# Fitting a minibinder to a Bacteroidales putative transposase

The surface covered on this putative transposase from Bacteroidales is a set of β-strands bearing hydrophobic side chains and histidines, bordered by loops with tyrosines and basic residues. A 93-residue minibinder rests its own strands against it. Every structure and binding verdict here comes from prediction, not measurement.

Target sequence: MSKKSNYISTNRSKHYLKCHLIFVCKYRKPMLIGQLNDDIKQIFLSIANGSDFEIEVMETDQDHVHFLIRYIPRLSIAQIVRRLKQESARQIWLLHPTALRKQYWYQKLLWSDGYFVCSIGEASPDTIREYNIQSTLKSDELVLRHVL

Starting binder: MESLEEIAARLQRRLQPRVDAFNRLARARGKNLHLMVMGIYNPDTKKPLFAILLDAGTPKYYLKIIGITDEDDVDDEFTEALRKILEEVRRSQ

Backbone model:
């Protein structure tokens, strides 16, 4: 049996869900810099490798991280968020306790409560970037025309 | 008295038509651009926090996060964040 079969053998559906997730560092501290940033990115990849979801995009910018997550319908977004936040905070504190203690001296914190999430429509590979269309206001036409 | 969650939801409803207008115009011009705004309550600062995310049809996404201190500034803060995002898109071309 080919390696391709083992790669996807547990998935009975060709459909998946996608969402954008964004976490913000507690108190908007710019913690995601230097070696800590390199390490937390590797930690997130390691978490995803052991999970039923995939990170398609991951970008950090000092006080936040953005993910594009591909996952199967049986997982909830809340479960994915909980795993990513809890395990990343636990592991990064093991690697960078001094740097983190300087900013979070009373408790072992990293992520703000809450997260940004935006689900992308139907999870078929052919429809990954579909979005719903809403009513419009004309006031933004000048901004778009001027810049684009 | 409005909760912070209610304030964030109301300000997102104020911004959403602008997002929709941007996306409609981008499609009319044949641009592969999709703008999103996500608002949350931030308990740390007790202010609404908004993520402004642009999908430019490439693996790179453009993101600005803004905090709103004065509700009267929300439209200007959104406009400025959008201008910065679009300038980044232009420099990537």
């Amino acid at each position: 049996m080919s390696k391709k079969s083992n790669y996807i053998s547990t998935n009975r559906s060709k459909h998946y869900l996608k969402c954008h997730l964004i976490f913000v560092c507690k108190y908007r501290k710019p913690m995601l810099i230097g070696q800590l940033n390199d390490d937390i990115k590797q930690i997130f990849l390691s978490i995803a490798n052991g999970s039923d979801f995939e990170i398609e995009v991951m970008e950090t910018d000092q006080d936040h991280v953005h993910f594009l997550i591909r996952y199967i319908p049986r997982l909830s977004i809340a479960q994915i968020v909980r795993r990513l936040k809890q395990e990343s905070a636990r592991q990064i504190w093991l690697l960078h306790p001094t740097a983190l203690r300087k900013q979070y001296w009373y408790q072992k914190l990293l992520w703000s409560d809450g997260y940004f999430v935006c689900s992308i429509g139907e999870a078929s590979p052919d429809t990954i970037r579909e979005y719903n269309i809403q009513s419009t206001l004309k006031s933004d036409e000048l901004v778009l025309r001027h810049v684009l | 008295m409005e909760s912070l969650e209610e304030i964030a939801a109301r300000l997102q409803r104020r911004l959403q038509p602008r997002v929709d207008a941007f996306n409609r115009l981008a499609r009319a011009r044949g641009k592969n651009l999709h703008l999103m705004v996500m608002g949350i309550y931030n308990p740390d600062t007790k202010k609404p926090l908004f993520a402004i995310l642009l999908d430019a049809g490439t693996p790179k996404y453009y993101l600005k996060i803004i905090g709103i201190t004065d509700e009267d500034d929300v439209d200007d803060e959104f406009t400025e964040a959008l201008r910065k995002i679009l300038e980044e898109v232009r420099r990537s071309q």

Each mutant is made from, and compared with, the parent sequence, meaning the best design so far. Residues belong to the binder unless marked as the target's.

## The binder's sheet and its surroundings

Problem: R18, in the first helix, has no stable target contact, and loop residue P59 grazes target V57. Good or bad for binding: R18I+P59Y?

Solution: Very bad, by prediction, with no reliable bound arrangement. Losing proline's rigidity may unsettle the loop, but either mutation could be responsible.

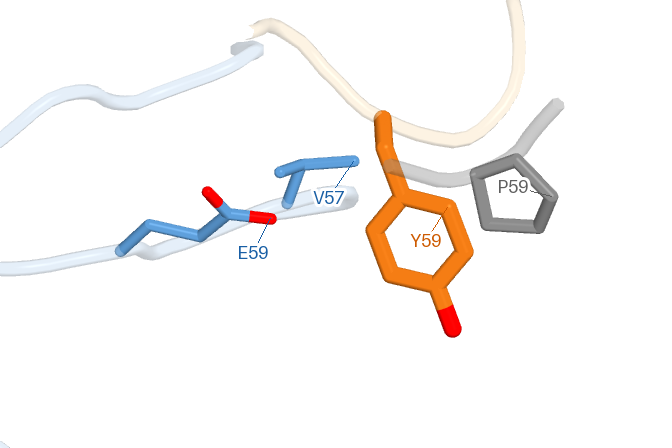
P59Y overlaid on the parent pose near target V57 and E59, with the old side chain gray, the new one orange and target residues blue. Throughout, dashed lines are the polar contacts of just the one model drawn; some don't hold up in repeat predictions, and the text doesn't count them.

Problem: F22 and L82, one in each helix, make no lasting contact with the target. Is F22Y+L82Y a good idea or a bad one?

Solution: A bad idea; predicted binding drops sharply, and no dependable complex emerges. Contacts do not explain this, though the new hydroxyls might disturb the binder's own packing.

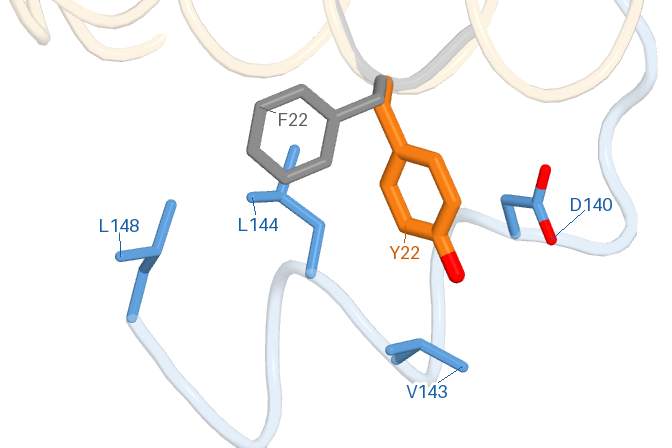
F22Y overlaid on the parent pose near target D140, V143 and L144.

Problem: Loop residue Y61 lies against target H20, V57, H66 and L68 and hydrogen-bonds to target R129. I65, in the third strand, meets target R28 and H64. What happens to binding with Y61Q+I65E?

Solution: Computed binding decreases greatly, leaving the binder's placement uncertain. Flexible polar side chains probably cannot replace the packing of an aromatic ring and a branched hydrocarbon.

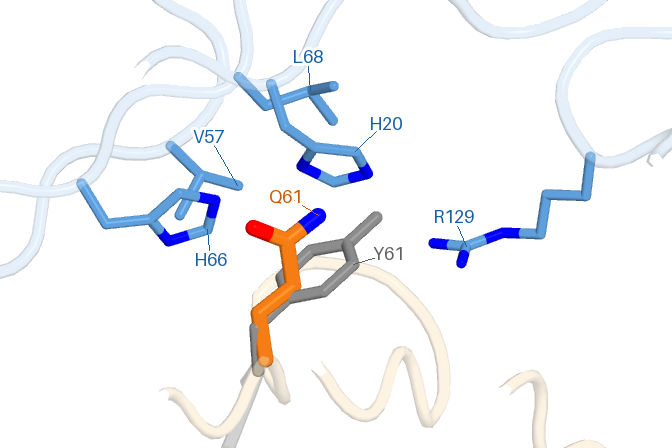
Y61Q overlaid on the parent pose near target H20, V57, H66 and L68.

Problem: Loop residue P43 brushes target D113, and L53, in the second strand, rests on target H20. Is P43T+L53F a weaker or stronger partner?

Solution: Much weaker, the prediction suggests, with no convincing pose. Phenylalanine may crowd the histidine, or threonine may loosen the loop.

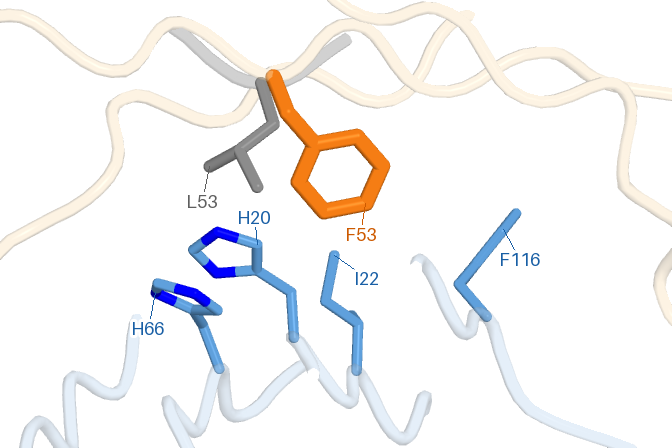
L53F overlaid on the parent pose near target H20, I22 and H66.

Problem: M36, in the first strand, contacts target Y131, and A51, in the second, sits against target F116. Would M36F+A51L make the binder better?

Solution: Probably not; it is modelled as far worse and cannot be placed reliably. Both mutations add bulk, and alanine may already fill the space beside target F116.

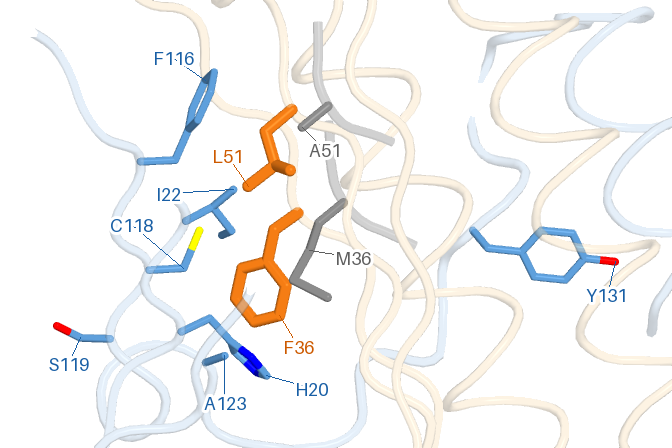
M36F+A51L with target H20, F116, C118 and Y131.

Problem: Loop residue D44 packs against target K26 and Y27, forming a salt bridge to the lysine and hydrogen bonds to the tyrosine's backbone and target S112. A51 touches target F116. Would D44T+A51F hurt binding?

Solution: Yes, it is predicted to hurt badly, and no clear binding mode remains. Threonine cannot keep the salt bridge and phenylalanine may be too large, so either could account for the loss.

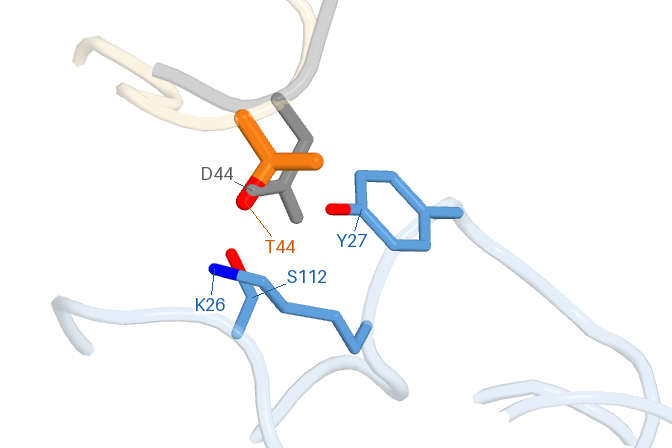
D44T overlaid on the parent pose near target K26, Y27 and S112.

## The helices and connecting loops

Problem: L25, in the first helix, has no steady target partner, while Y61 covers target H20, V57, H66 and L68 and hydrogen-bonds to target R129. Good or bad for binding: L25E+Y61E?

Solution: Bad, by a wide predicted margin, with the pose unresolved. A carboxylate is probably costly to bury where the ring sits, though L25E may contribute too.

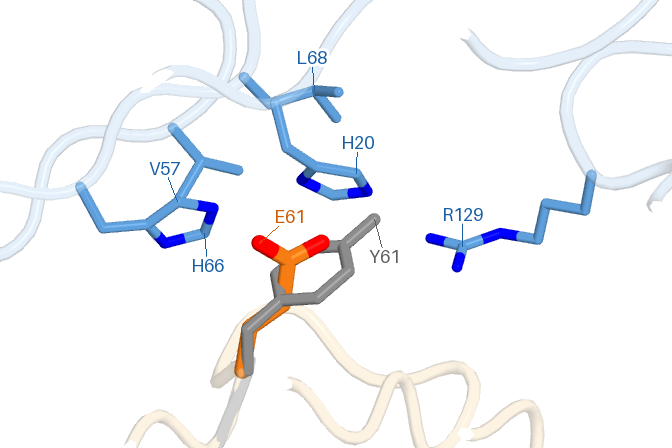
Y61E overlaid on the parent pose near target H20, V57, H66 and R129.

Problem: Neither L4, in the first helix, nor R90, in the second, consistently touches the target. Is L4P+R90K a good idea or a bad one?

Solution: A good idea; predicted affinity rises. The binder shifts, and K90 grazes target H146 and V147 while P4 makes no stable contact. So light a touch hardly explains the gain, which may come from the repositioning. Both mutations enter the parent sequence.

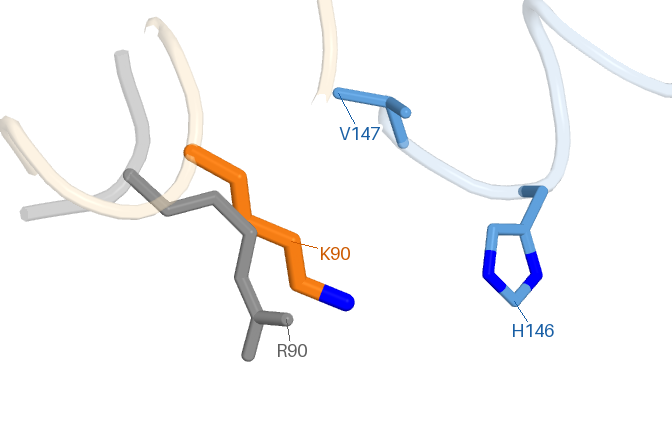
R90K with target H146 and V147.

Problem: D44 retains its salt bridge to target K26 and its hydrogen bonds to target Y27 and S112. F50, in the second strand, skims target F116. What happens to binding with D44K+F50L?

Solution: Modelled binding decreases steeply, without a trustworthy complex. Lysine puts a positive charge beside target K26, plausibly turning attraction into repulsion, while F50L may alter the binder's core.

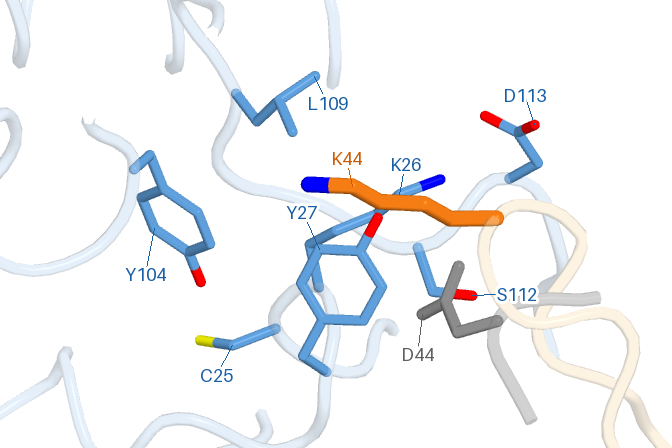
D44K overlaid on the parent pose near target K26, Y27 and S112.

Problem: P17, in the first helix, just reaches target I133, and loop residue L33 leans on target L148. Is P17D+L33F a weaker or stronger partner?

Solution: Weaker, according to the prediction. D17 packs against target L137, F33 keeps target L148, and M38 gains target I22. These added contacts leave the decline unexplained.

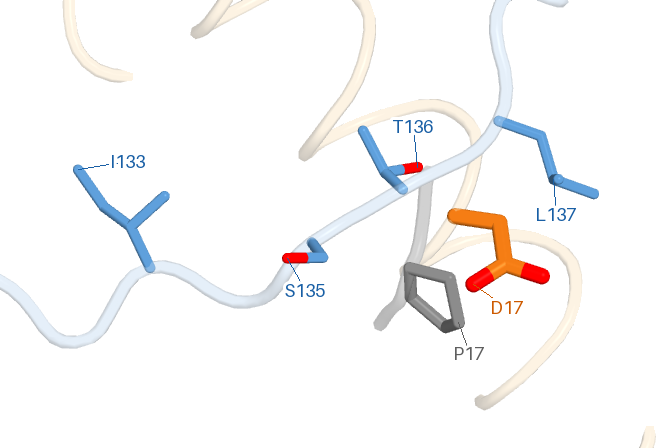
P17D with target I133, T136 and L137.

Problem: Loop residue K60 lightly touches target E59, and E87, in the second helix, brushes target V147. Would K60S+E87M make the binder better?

Solution: Probably not; predicted binding looks far worse. The binder moves, and neither new residue holds a target contact. Lost attraction to target E59 may matter, but such faint contacts poorly explain so large a drop.

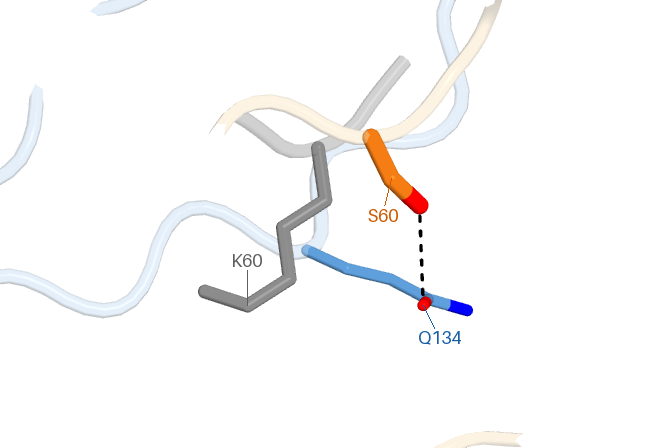
K60S near target Q134, with the parent binder overlaid on the mutant's pose.

Problem: S3, near the N-terminus, and P48, in the second strand, both lack stable target contacts. Would S3T+P48Y hurt binding?

Solution: No, it is actually predicted to help. Neither new residue engages the target steadily, but T45 gains packing on target Y27 while I65 loses target R28. The effect seems indirect, perhaps an adjustment of the loop before the second strand. Both mutations join the parent sequence.

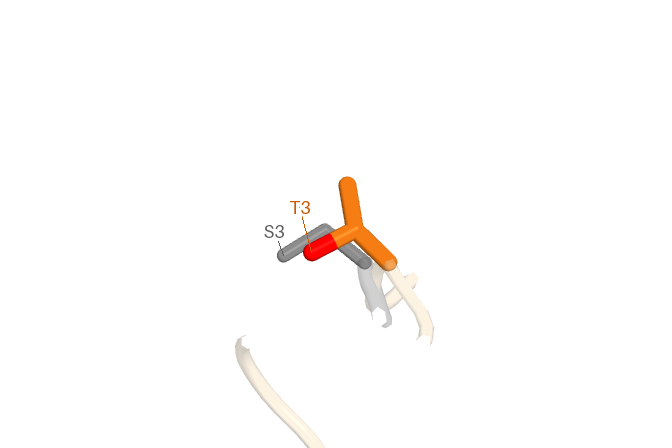
S3T, with no target residue close enough to be drawn.

## The target's histidine patch and F116

Problem: L53 rests on target H20 and H66, and L63, in the third strand, on target I22 and H64. Good or bad for binding: L53E+L63G?

Solution: Very bad, as computed, with no credible pose. Both leucines' hydrophobic packing is probably lost, and glycine may also destabilize the strand.

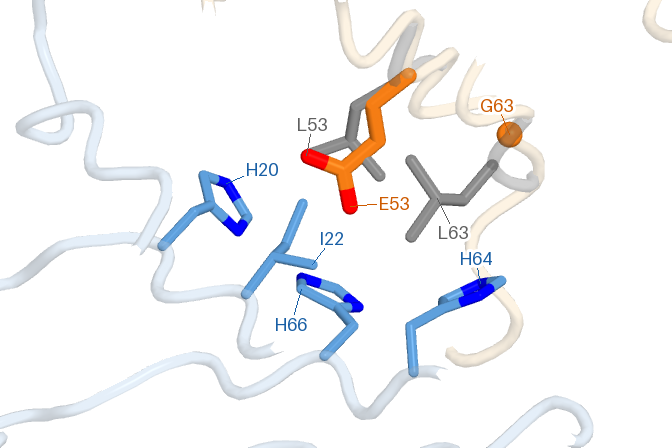
L53E+L63G overlaid on the parent pose near target H20, I22, H64 and H66.

Problem: Loop residue T58 has no regular target contact, and Y61 now covers target H20, V57 and H66. Is T58S+Y61F a good idea or a bad one?

Solution: Neither, really; predicted binding holds steady, and the parent sequence stays. In a shifted pose, F61 keeps those partners and adds target L68, S58 grazes target V57 and L68, and L63 gains target H66. The ring at position 61 seems to matter more than its hydroxyl.

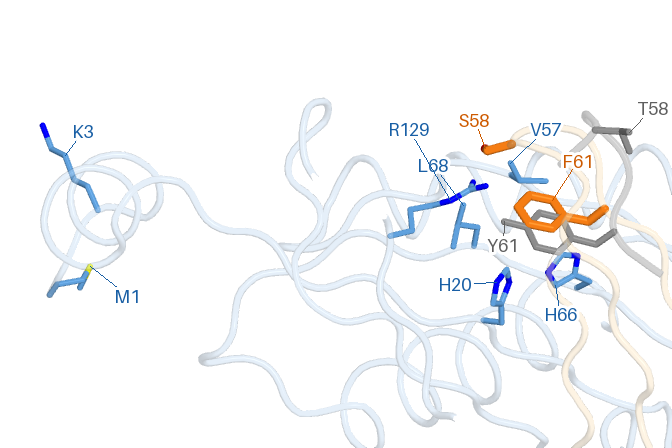
T58S+Y61F with target H20, V57, H66 and L68.

Problem: M38, in the first strand, spans target F116, V117 and C118, and A51 also meets target F116. What happens to binding with M38Y+A51F?

Solution: Binding is expected to decrease drastically, and no pose is well supported. Two added rings probably overcrowd target F116. Each mutant that enlarges A51 fares similarly, although none changes it alone.

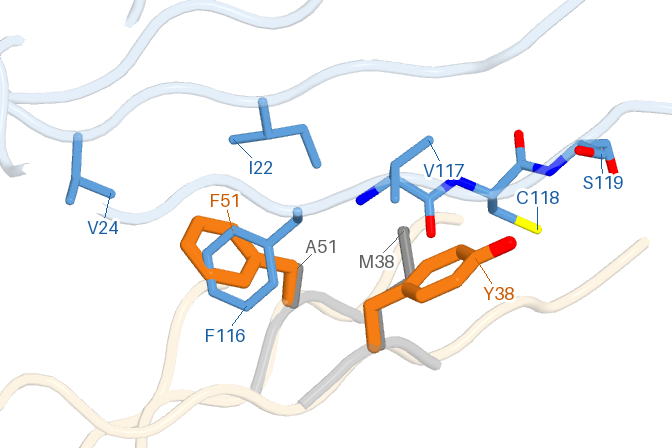
M38Y+A51F overlaid on the parent pose near target F116, V117 and C118.

## The target's terminal helix and central strands

Problem: In the first helix, R24 has no steady target partner, while L25 now contacts target E141 and L144. Is R24K+L25F a weaker or stronger partner?

Solution: Apparently neither; predicted binding is about equal, and the mutations are not kept. F25 retains both contacts and adds target R145, while K24 stays unengaged. P17 and R18 gain packing on target I133 and D140, respectively, and Y61 gains a backbone hydrogen bond to target E59. This edge seems to accept a larger hydrophobic residue without rewarding it.

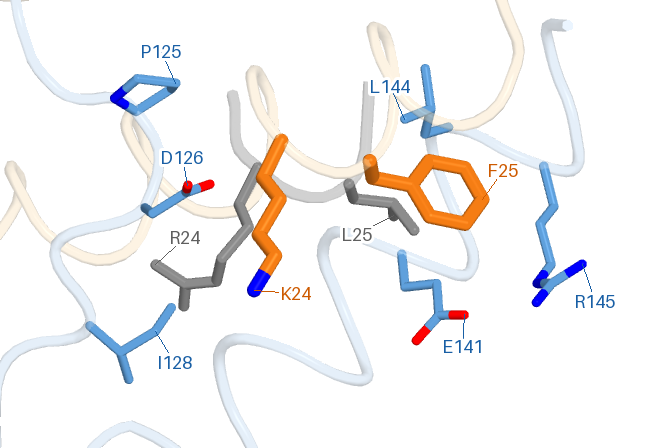
R24K+L25F with target E141, L144 and R145.

Problem: R18 now lies against target T136 and forms a salt bridge with target D140, whereas T58 has no lasting contact. Would R18N+T58R make the binder better?

Solution: Probably not; modelled binding looks unchanged, so the parent sequence stands. The pose shifts, and neither new residue holds a target contact. The salt bridge appears dispensable, perhaps because water competes for it.

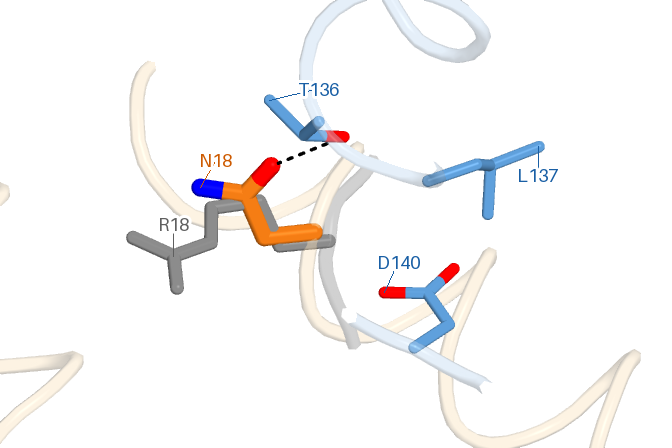
R18N with target T136, L137 and D140.

Problem: M38 lies across target F116, V117 and C118, and its neighbour G39 skims target F116. Would M38F+G39A hurt binding?

Solution: Yes, it is predicted to hurt. The binder shifts, F38 misses target V117, and A39 still only skims target F116. Although L63 gains target H66, M36 loses target C118, and L49 and I65 both lose target F116. The added bulk may pry the sheets apart where flexible methionine fits.

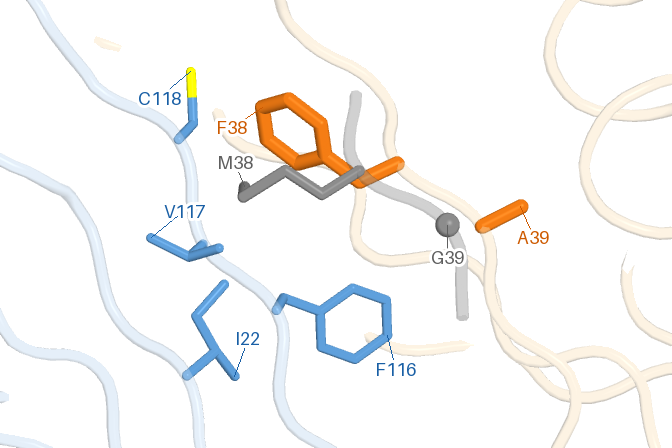
M38F+G39A with target I22, F116, V117 and C118.

## The whole interface

The best design carries S3T+L4P+P48Y+R90K and is predicted to bind far better than the start.

Final binder: METPEEIAARLQRRLQPRVDAFNRLARARGKNLHLMVMGIYNPDTKKYLFAILLDAGTPKYYLKIIGITDEDDVDDEFTEALRKILEEVKRSQ

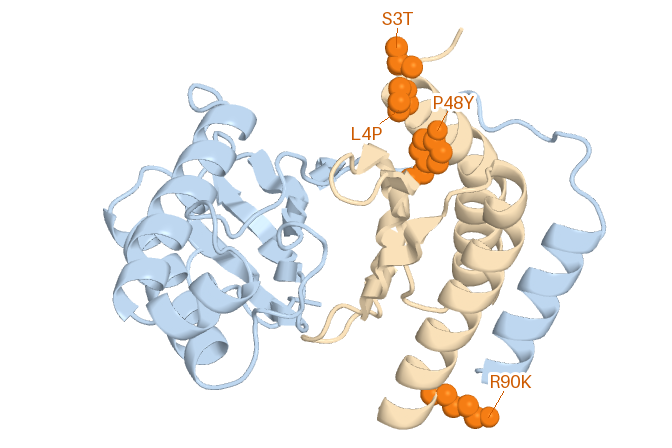
The final complex, with the target pale blue, the binder pale orange and side chains that differ from the start as orange spheres.

The predictions favor a close-fitting hydrophobic sheet. M38, I40, L49, A51 and I65 surround target F116, with flexible methionine preferred at 38 and a small residue at 51. M36, L53, L63 and Y61 cover the target's histidine patch, where leucines suit 53 and 63 and either tyrosine or phenylalanine suits 61. At the edges, acidic D44 pairs with target K26, while hydrophobic F22, L25 and L86 meet the target's terminal helix.

They disfavor extra bulk around target F116, polar or charged replacements on the histidine patch, and loss of the acid at 44. These are inferences, since every mutation is tested in a pair. The predicted gains come from leaving the central contacts' side chains intact and changing peripheral positions that may influence how the binder sits.